User: A phenylalanine sits at the heart of this site, ringed by leucines and an isoleucine from a 77-residue minibinder. It belongs to the target, a RiboL-PSP-HEPN domain-containing protein from the Terrabacteria group.

Target sequence: MKKNRTSLYNRETTKRRKNVHYIDKEAKDIILGFRKNITRIKEQYKIIDYLMNKQEYEAANDILRFQIVYVMSALDFFLHEIYVYCFIKIFNNELPKTDRYYEYRVPLRLIEQALYDQENFEMYLTNALIELNSNLTFMAPNRIKELLNIITPEDEFTIAEEMLKKKGIIKPGVRLIRLLDEIYDRRNKIAHQTDINHGCDEKNIITKQEVEYYVDVIHNFVEEVFKIIIQQTRKDFK

Starting binder: MSFSPADYIAKYMDYPELVKLFLQLKQAEEEIEEEEEEADDEDKEELRELKRAVRRLQAVLLENDELADYIKEYLNS

Co-folded model of the target and the binder:
């Protein structure tokens, strides 16, 4: 379901926003959109199994490579959407303000819009955030951390690492930030291999088990980030 | 101005590789259809679900208009 920009003023309904037991519609649409992408990826495993059983290994491996690019794109898409959502909530005093939020730089055009058309400023801010981020990707762990430092005071990587270990998704000796960097590096290698038009014929070995693991890590990382953000909206703010 | 994963796929993956994947999925769809025709009733529903999954993956590749046009031109050449 696409985000409805014309409903920004309807986000101010007091009945739903003051009850911390309710996730507002915009936040719910963002996480449901991400979960839909995970569902699309996971349903491809039966295609991969069918192809493997038919000994069509090249096709199965191409789908597996596609899945790494897809899940990293879904992560980036989620981060773009949740970033704008949280930034507006911080602006409206519905989430804690961070030091990085106060240091955020906006083009002079946005300031003129605030001065001459204050009634529509939230719309201008939203559009400016989308445009400023349109050429950025949030796939590298350091970039993800920079984004999260703007929208939340929590240490999401530490919290997510602990929870993923507790759930048995990653082993106790695994550092989540290094694992996410490994997945990002793998995605970059796949993209570079598809960009090369010369006689280097070898593709990196890929397995279904490896890709399932990567997808599971990304999926649960996003779920933990989302949970932290929602718990923040439950707290009293000054 | 939100991005979709299809736009990322079209941006970062090589179009000839995506056409190759699309053709592999078309071949798989045709093979599943042939197996469905010969399957008993229990297996037919499983094969239909698999065929729907193949079609949905093809649809992901077609969600970006530029890639979809490229695929269509390739198929017509």
């Amino acid at each position: 379901m696409k985000k409805n920009r014309t409903s920004l003023y309807n986000r101010e309904t007091t009945k739903r926003r003051k009850n911390v037991h309710y996730i507002d519609k915009e936040a719910k649409d963002i996480i449901l959109g991400f979960r839909k992408n995970i569902t699309r990826i996971k349903e491809q495993y039966k295609i991969i199994d069918y192809l493997m059983n038919k000994q069509e290994y090249e096709a199965a491996n191409d789908i597996l490579r596609f899945q790494i690019v897809y899940v990293m794109s879904a992560l980036d898409f989620f981060l773009h959407e949740i970033y704008v959502y949280c930034f507006i909530k911080i602006f409206n005093n519905e989430l804690p303000k961070t030091d990085r939020y106060y240091e955020y730089r906006v083009p002079l055009r946005l300031i003129e819009q605030a001065l001459y058309d204050q009634e529509n400023f939230e719309m201008y801010l939203t559009n400016a955030l989308i445009e400023l981020n349109s050429n950025l990707t949030f796939m590298a762990p350091n970039r993800i951390k920079e984004l999260l430092n703007i929208i939340t005071p929590e240490d999401e990587f530490t919290i997510a690492e602990e929870m993923l270990k507790k759930k048995g998704i990653i082993k106790p000796g695994v550092r989540l930030i290094r694992l996410l960097d490994e997945i990002y590096d793998r995605r970059n290698k796949i993209a570079h291999q598809t960009d090369i038009n010369h006689g280097c014929d070898e593709k990196n070995i890929i397995t279904k088990q490896e890709v399932e693991y990567y997808v599971d890590v990304i999926h649960n990382f996003v779920e933990e980030v989302f949970k932290i953000i929602i718990q923040q909206t439950r707290k009293d703010f000054k | 101005m939100s991005f979709s994963p299809a736009d990322y796929i079209a941006k970062y993956m090589d179009y000839p590789e995506l056409v190759k994947l699309f053709l592999q999925l078309k071949q798989a769809e045709e093979e599943i259809e042939e197996e469905e025709e010969e399957a008993d009733d229990e297996d037919k529903e499983e094969l239909r679900e698999l065929k729907r999954a193949v079609r949905r993956l093809q649809a992901v590749l077609l969600e970006n208009d530029e890639l979809a046009d490229y695929i269509k031109e390739y198929l017509n050449s």

Advisor: That residue is target Phe66. The structures and binding effects discussed here all come from computation, so they are informed guesses and not measurements.

User: Binder Lys20 forms salt bridges with target Glu58 and Asp62, and binder Val54 rests on target Ile47. What is the impact of K20R+V54F on binding strength?

Advisor: Predicted strength falls sharply. The new phenylalanine reaches target Ile47, Tyr50 and Leu51, but Arg20 finds no steady partner, and binder Gln24 loses its hydrogen bond to Asp62. Those polar losses may outweigh the added packing.

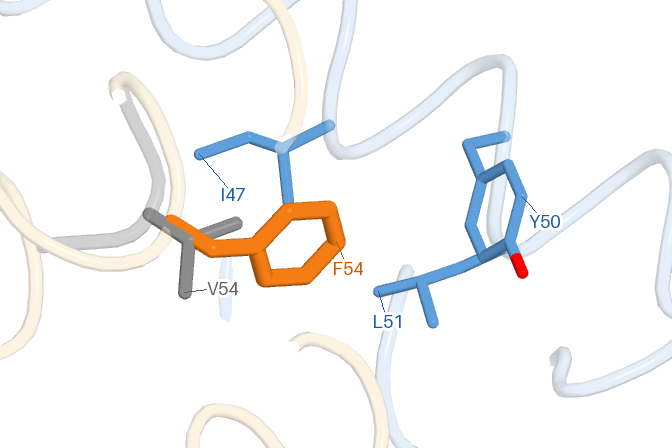
V54F beside target Ile47, Tyr50 and Leu51, with the old side chain gray, the new one orange and target residues blue. These views use one predicted model apiece and draw its polar contacts as dashes; a bond that most other predictions lack is treated as absent in the text.

User: Binder Pro5 touches target Asn37, Tyr70, Ser73 and Ala74, while binder Tyr8 lies on Ser73 and hydrogen-bonds to Asp76. Does P5A+Y8F give the target a stronger partner?

Advisor: No, a much weaker one is predicted. Ala5 keeps only Tyr70, and Phe8 lies against Ser73, Met139 and Arg187 without a hydrogen bond. Either the smaller side chain or the missing hydroxyl could be responsible.

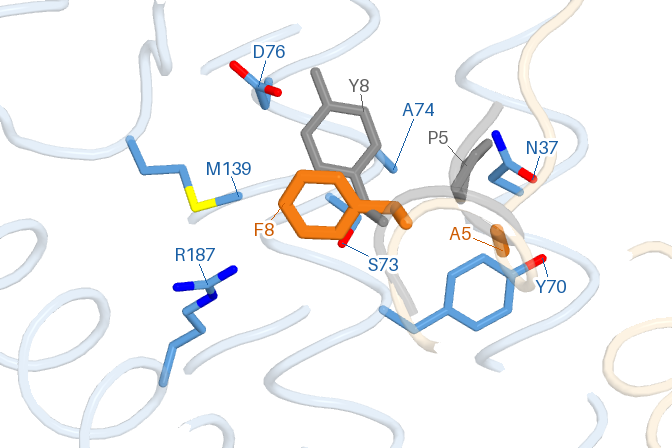
P5A and Y8F near target Tyr70, Ser73 and Asp76.

User: Binder Leu57 nestles among target Gln44, Ile47, Ile63 and Phe66. With Y8N+L57S, which also replaces that tyrosine on Ser73 and Asp76, does binding drop?

Advisor: No, it is predicted to hold steady. Asn8 hydrogen-bonds to Ser73 and Asp76, and Ser57 to Gln44, perhaps offsetting the lost hydrophobic contact. A tie leaves the starting design in place.

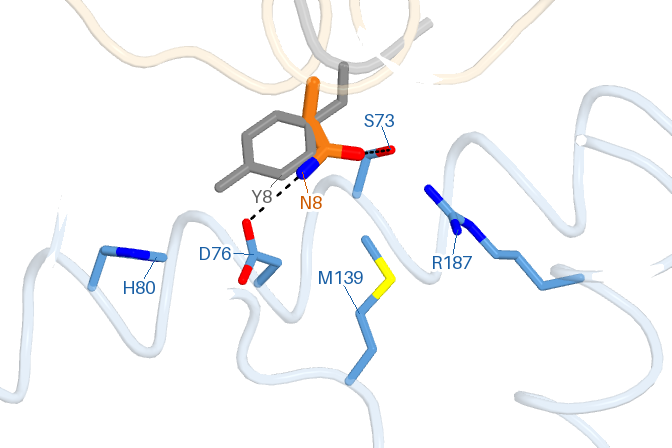
Y8N with target Ser73 and Asp76.

User: Binder Met13 touches target Val69, binder Ile32 touches target Tyr50, and binder Arg56 pairs with target Glu43. If the binder carried M13Y+I32F+R56Y, would binding get stronger?

Advisor: No, it is expected to weaken greatly. No reliable complex emerges, so there are no contacts to explain the result. The added rings might crowd the interface, and tyrosine lacks arginine's charge.

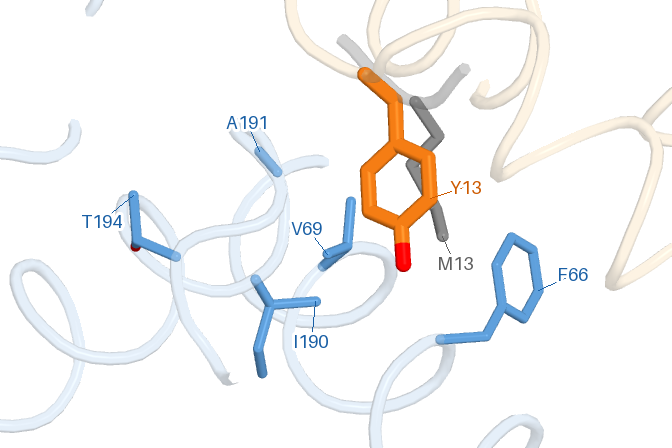
M13Y near target Phe66 and Val69.

User: Binder Phe3 lies on target Phe77, and binder Ala53 on target Ile47. After F3P+A53Y, how well does it bind?

Advisor: Far less well, by prediction. Pro3 only grazes Phe77, while Tyr53 spreads across Glu43, Lys46 and Ile47. Losing the aromatic pairing may hurt, or tyrosine may be too bulky here.

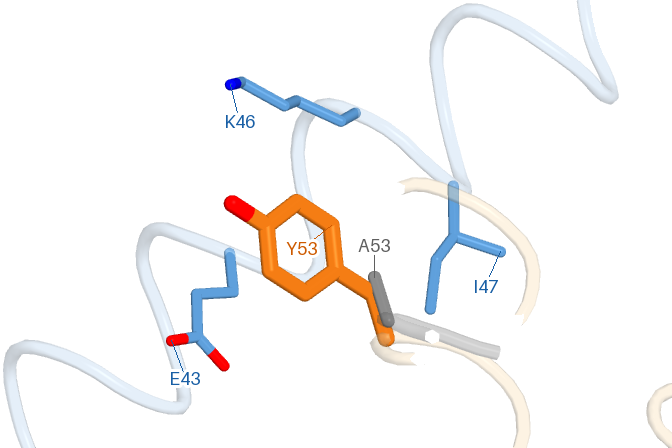
A53Y against target Glu43, Lys46 and Ile47.

User: Binder Ile9 sits on target Phe66 and Tyr70, with Phe3 and Ile32 still on target Phe77 and Tyr50. What does F3L+I9Y+I32T do?

Advisor: Modelled binding strength decreases greatly. Each new residue keeps its predecessor's partners, so the contacts do not explain the loss.

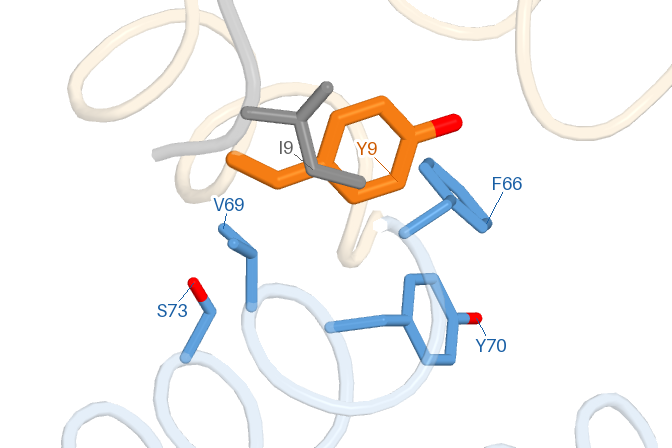
I9Y beside target Phe66 and Tyr70.

User: Binder Asp14 brushes target Thr194, binder Gln24 touches target Ala59 and hydrogen-bonds to Asp62, and binder Val54 meets Ile47. Does D14A+Q24Y+V54A make a stronger partner?

Advisor: No, a weaker one in the prediction. Tyr24 keeps glutamine's contacts and also packs against Asp62, Ala14 has no stable contact, and Ala54 still meets Ile47. Binder Leu57 loses Ile47 and Ile63. The smaller residue at 54 may cover Ile47 less well, but no substitution is isolated.

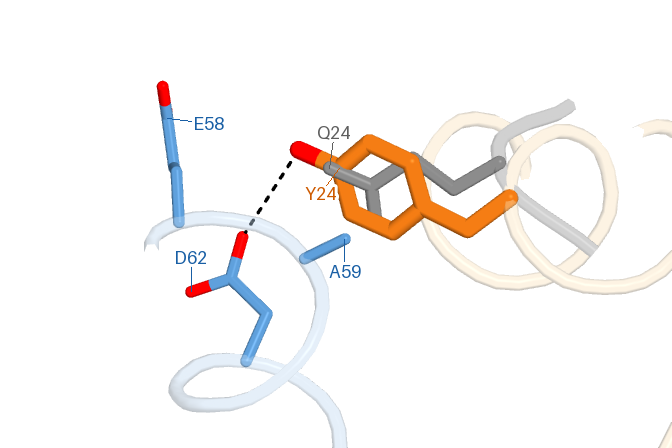
Q24Y with target Glu58, Ala59 and Asp62.

User: Binder Ile32 and Ala53 contact target Tyr50 and Ile47, respectively. Does binding fall with I32V+A53T?

Advisor: No, computed binding is about level. Val32 stays on Tyr50, and Thr53 touches Glu43 as well as Ile47. These modest size changes seem to fit. The starting design remains the best so far.

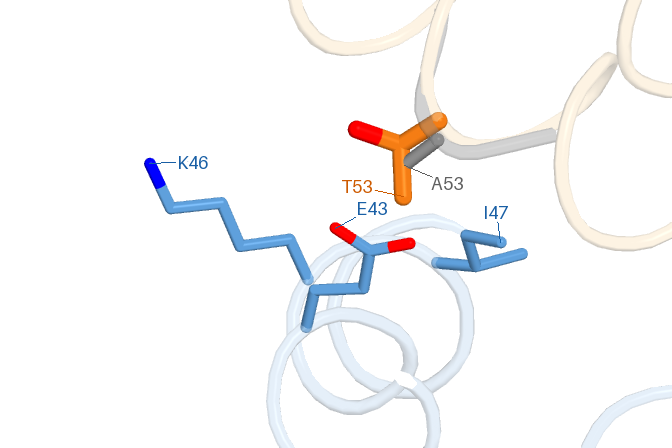
A53T near target Glu43 and Ile47.

User: Binder Val60 touches target Arg40 and Tyr70, and Gln24 still meets target Ala59 and Asp62. Would Q24Y+V60F strengthen binding?

Advisor: Yes, it is predicted to, and this candidate becomes the best design so far. Tyr24 again packs and hydrogen-bonds at Asp62, while Phe60 joins target Phe66 and Tyr70, plausibly extending the hydrophobic patch. Q24Y also appears in a weaker candidate, so its own share is unclear. Binder Leu57 again loses Ile47 and Ile63, so that alone hardly explains the earlier decline.

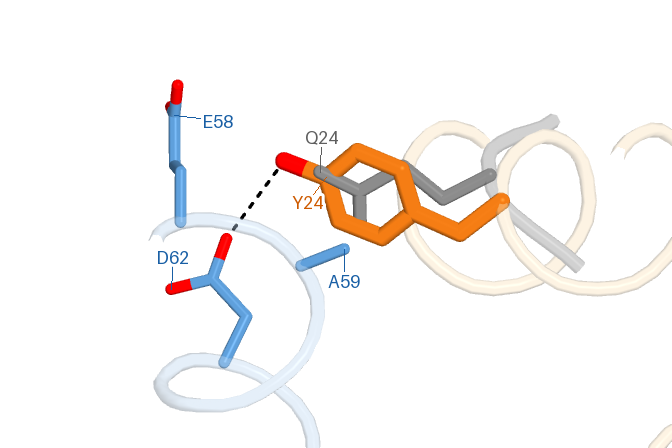
Q24Y beside target Ala59 and Asp62.

User: In that design, binder Tyr12 skims target Ala191, and binder Leu21 rests on target Ile63 and Phe66. How well does it bind after Y12L+L21A?

Advisor: Much less well, the prediction says. Leu12 reaches target Arg187, but Ala21 has no lasting contact, and binder Tyr24 loses its hydrogen bond. Alanine is probably too short to cover Ile63 and Phe66.

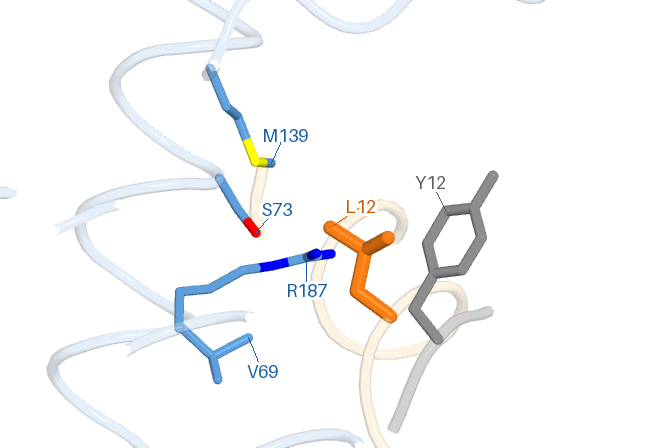
Y12L near target Val69 and Arg187.

User: Binder Tyr24 engages target Ala59 and Asp62, binder Glu49 grazes target Lys46, and binder Phe60 meets Phe66 and Tyr70. What is the impact of Y24N+E49R+F60Y?

Advisor: Predicted binding strength decreases. Asn24 keeps only Ala59, Arg49 remains marginal, and Tyr60 adds target Arg40. A hydroxyl beside the hydrophobic patch or a positive charge near Lys46 could be unfavorable, and the lost Asp62 contact might contribute.

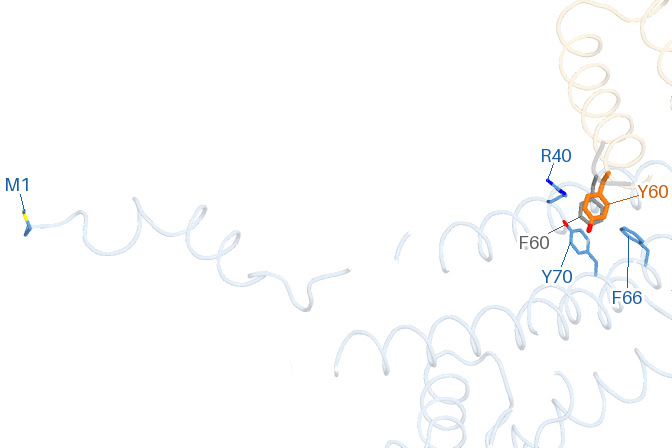
F60Y among target Arg40, Phe66 and Tyr70.

User: Binder Glu31 hardly reaches target Tyr50, and binder Glu63 forms a salt bridge with target Arg40. Is E31G+E63L a stronger partner than the best design so far?

Advisor: No, an equivalent one is predicted, and it is not kept. Gly31 stays peripheral, Leu63 has no steady partner, and binder Tyr24 loses its hydrogen bond. Neither that bond nor the Arg40 bridge appears essential.

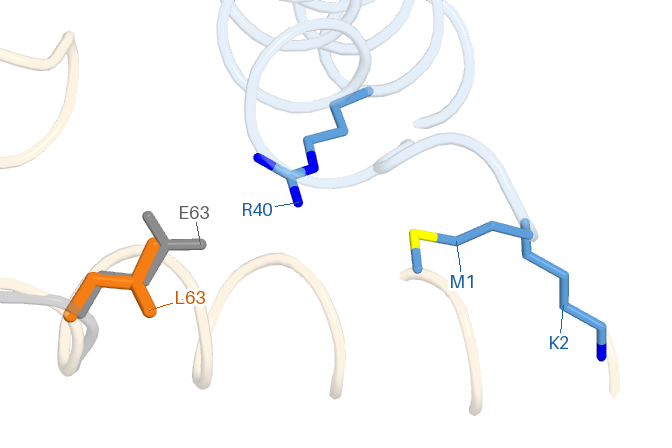
E63L near target Arg40.

User: Binder Tyr8 now touches target Val69, Ser73 and Met139 and hydrogen-bonds to Arg187. Binder Leu21 covers Ile63 and Phe66, and binder Glu35 bonds to target Tyr50 and Lys54. Does binding drop with Y8S+L21M+E35F?

Advisor: No, it holds steady in the model, and the best design so far stands. Ser8 hydrogen-bonds to Ser73, Met21 keeps leucine's partners, and Phe35 lies on Tyr50, which gains a hydrogen bond from binder Glu31. Methionine seems long enough to stand in for leucine.

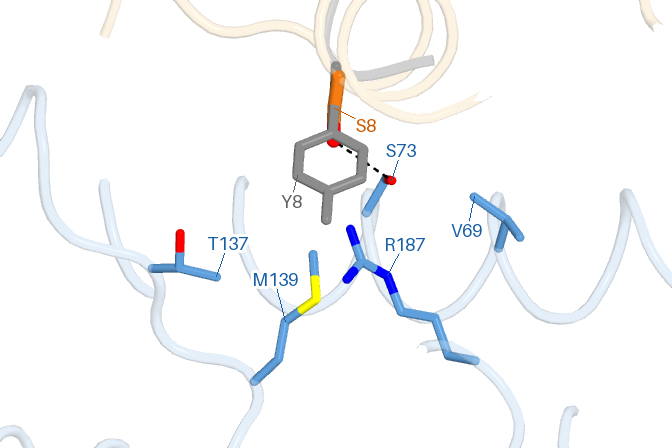
Y8S near target Ser73 and Arg187.

User: Binder Ala6 has no regular contact, binder Leu57 touches target Gln44 and Phe66, and binder Phe60 touches Phe66 and Tyr70. With A6M+L57F+F60I, would binding get stronger?

Advisor: Yes, stronger binding is predicted, making this the best design so far. Met6 reaches Phe66 and Tyr70, Phe57 spans Gln44, Ile47, Ile63 and Phe66, and Ile60 sits on Arg40 and Tyr70. Together they probably fill the hydrophobic surface more completely, though none can be credited alone.

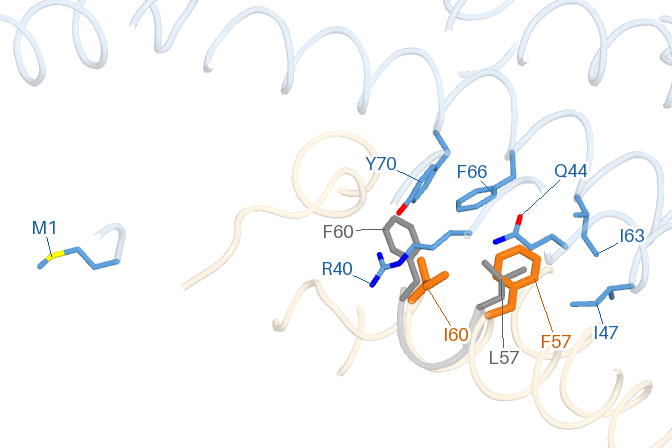
L57F and F60I with target Ile47, Ile63, Phe66 and Tyr70.

User: Binder Pro5 meets target Asn37, Tyr70 and Ala74, binder Asp14 has no steady partner, and binder Glu35 holds target Tyr50 and Lys54. How does P5H+D14E+E35A fare?

Advisor: Its predicted binding is weaker. His5 hydrogen-bonds to Asn37 and Ser73, and Glu14 touches Thr194. Ala35 loses both partners, though binder Glu31 picks them up. Binder Met6 and Ile60 both leave Tyr70, so histidine may gain its contacts at the expense of nearby packing.

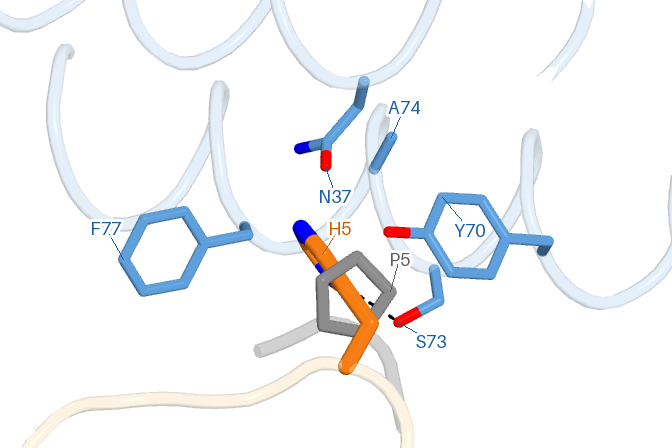
P5H beside target Asn37, Tyr70 and Ser73.

User: Binder Glu35 has those same partners, binder Ala53 touches target Glu43 and Ile47, and binder Phe57 spans Gln44, Ile47, Ile63 and Phe66. What is the effect of E35I+A53R+F57N?

Advisor: Computed binding strength drops steeply, with no trustworthy pose to interpret. Arginine may be too large at 53, as suspected for tyrosine. Asparagine removes the ring at 57, but serine is tolerated there in an earlier candidate, so polarity alone is a doubtful explanation.

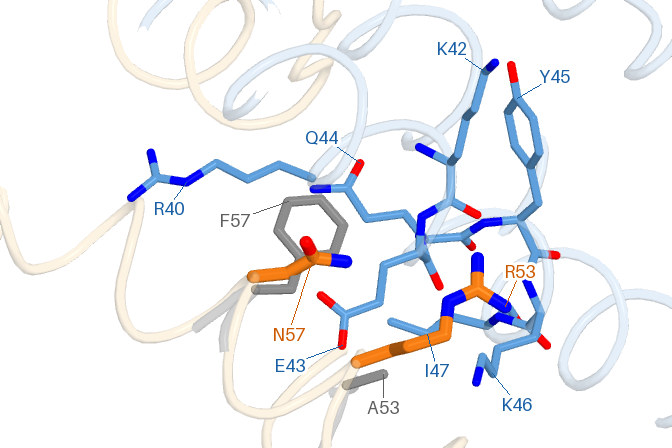
A53R and F57N, laid onto the earlier design's pose, near target Glu43, Gln44 and Ile47.

User: Binder Leu50 lies across target Lys46, Ile47 and Tyr50, and binder Glu63 pairs with target Arg40. Does L50Y+E63R make a stronger partner?

Advisor: No, a far weaker one is expected. The new tyrosine loses Ile47, and Arg63 places a positive charge beside Arg40. Since leucine is tolerated at 63, repulsion or poorer packing at 50 is a likelier cause than the missing bridge.

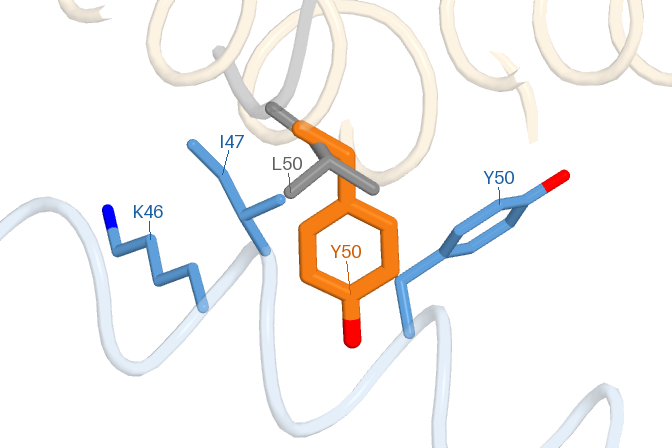
L50Y against target Lys46, Ile47 and Tyr50.

User: Binder Pro5 contacts target Asn37, Tyr70 and Ala74, and binder Tyr24 contacts Ala59 and Asp62. Does P5V+Y24D lower binding?

Advisor: No, predicted binding stays about the same, so it is not adopted. Val5 covers Tyr70, Ser73 and Ala74, apparently an adequate replacement for proline. Asp24 keeps Ala59 but sits near the like-charged Asp62, and the contacts do not explain why that is tolerated.

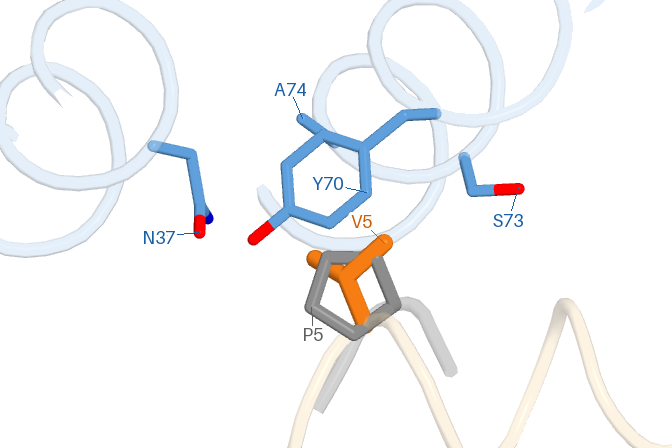
P5V among target Asn37, Tyr70, Ser73 and Ala74.

User: Which design is best overall, and what does this target want?

Advisor: The best carries A6M+Q24Y+L57F+V60I relative to the start. It is predicted to bind far better, with a confidently modelled interface.

Final binder: MSFSPMDYIAKYMDYPELVKLFLYLKQAEEEIEEEEEEADDEDKEELRELKRAVRRFQAILLENDELADYIKEYLNS

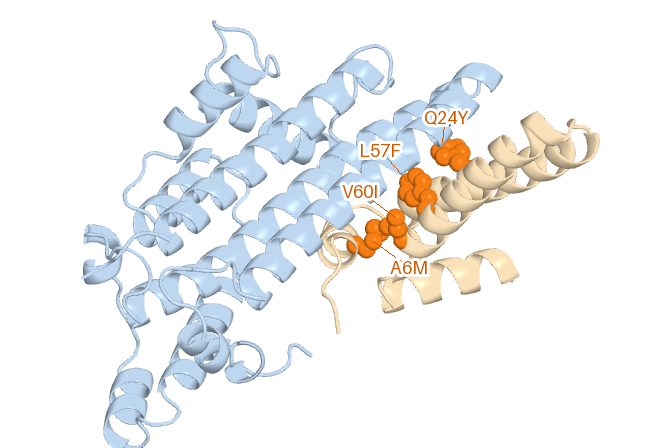
The final complex, with the target pale blue, the binder pale orange and side chains that differ from the start as orange spheres.

The predictions favor hydrophobic coverage of target Phe66, Tyr70, Ile63 and Ile47. Binder Met6, Ile9, Leu18, Leu21, Phe57, Ile60 and Leu61 supply the center, with leucine or methionine suiting 21. Binder Leu50 and Val54 cover Ile47, and Phe3 meets target Phe77. Compact residues suit the binder's flanks: proline or valine at 5, isoleucine or valine at 32, and alanine or threonine at 53.

At the polar rim, the predictions favor keeping binder Lys20 near target Glu58 and a side chain that can hydrogen-bond at 8. Tyrosine fits at 24 but seems replaceable.

Because every candidate combines substitutions, the warnings are tentative. The predictions argue against alanine at binder position 21, bulky residues at 53, aromatic rings at 9, 32, 50 or 54, and a positive charge facing target Arg40.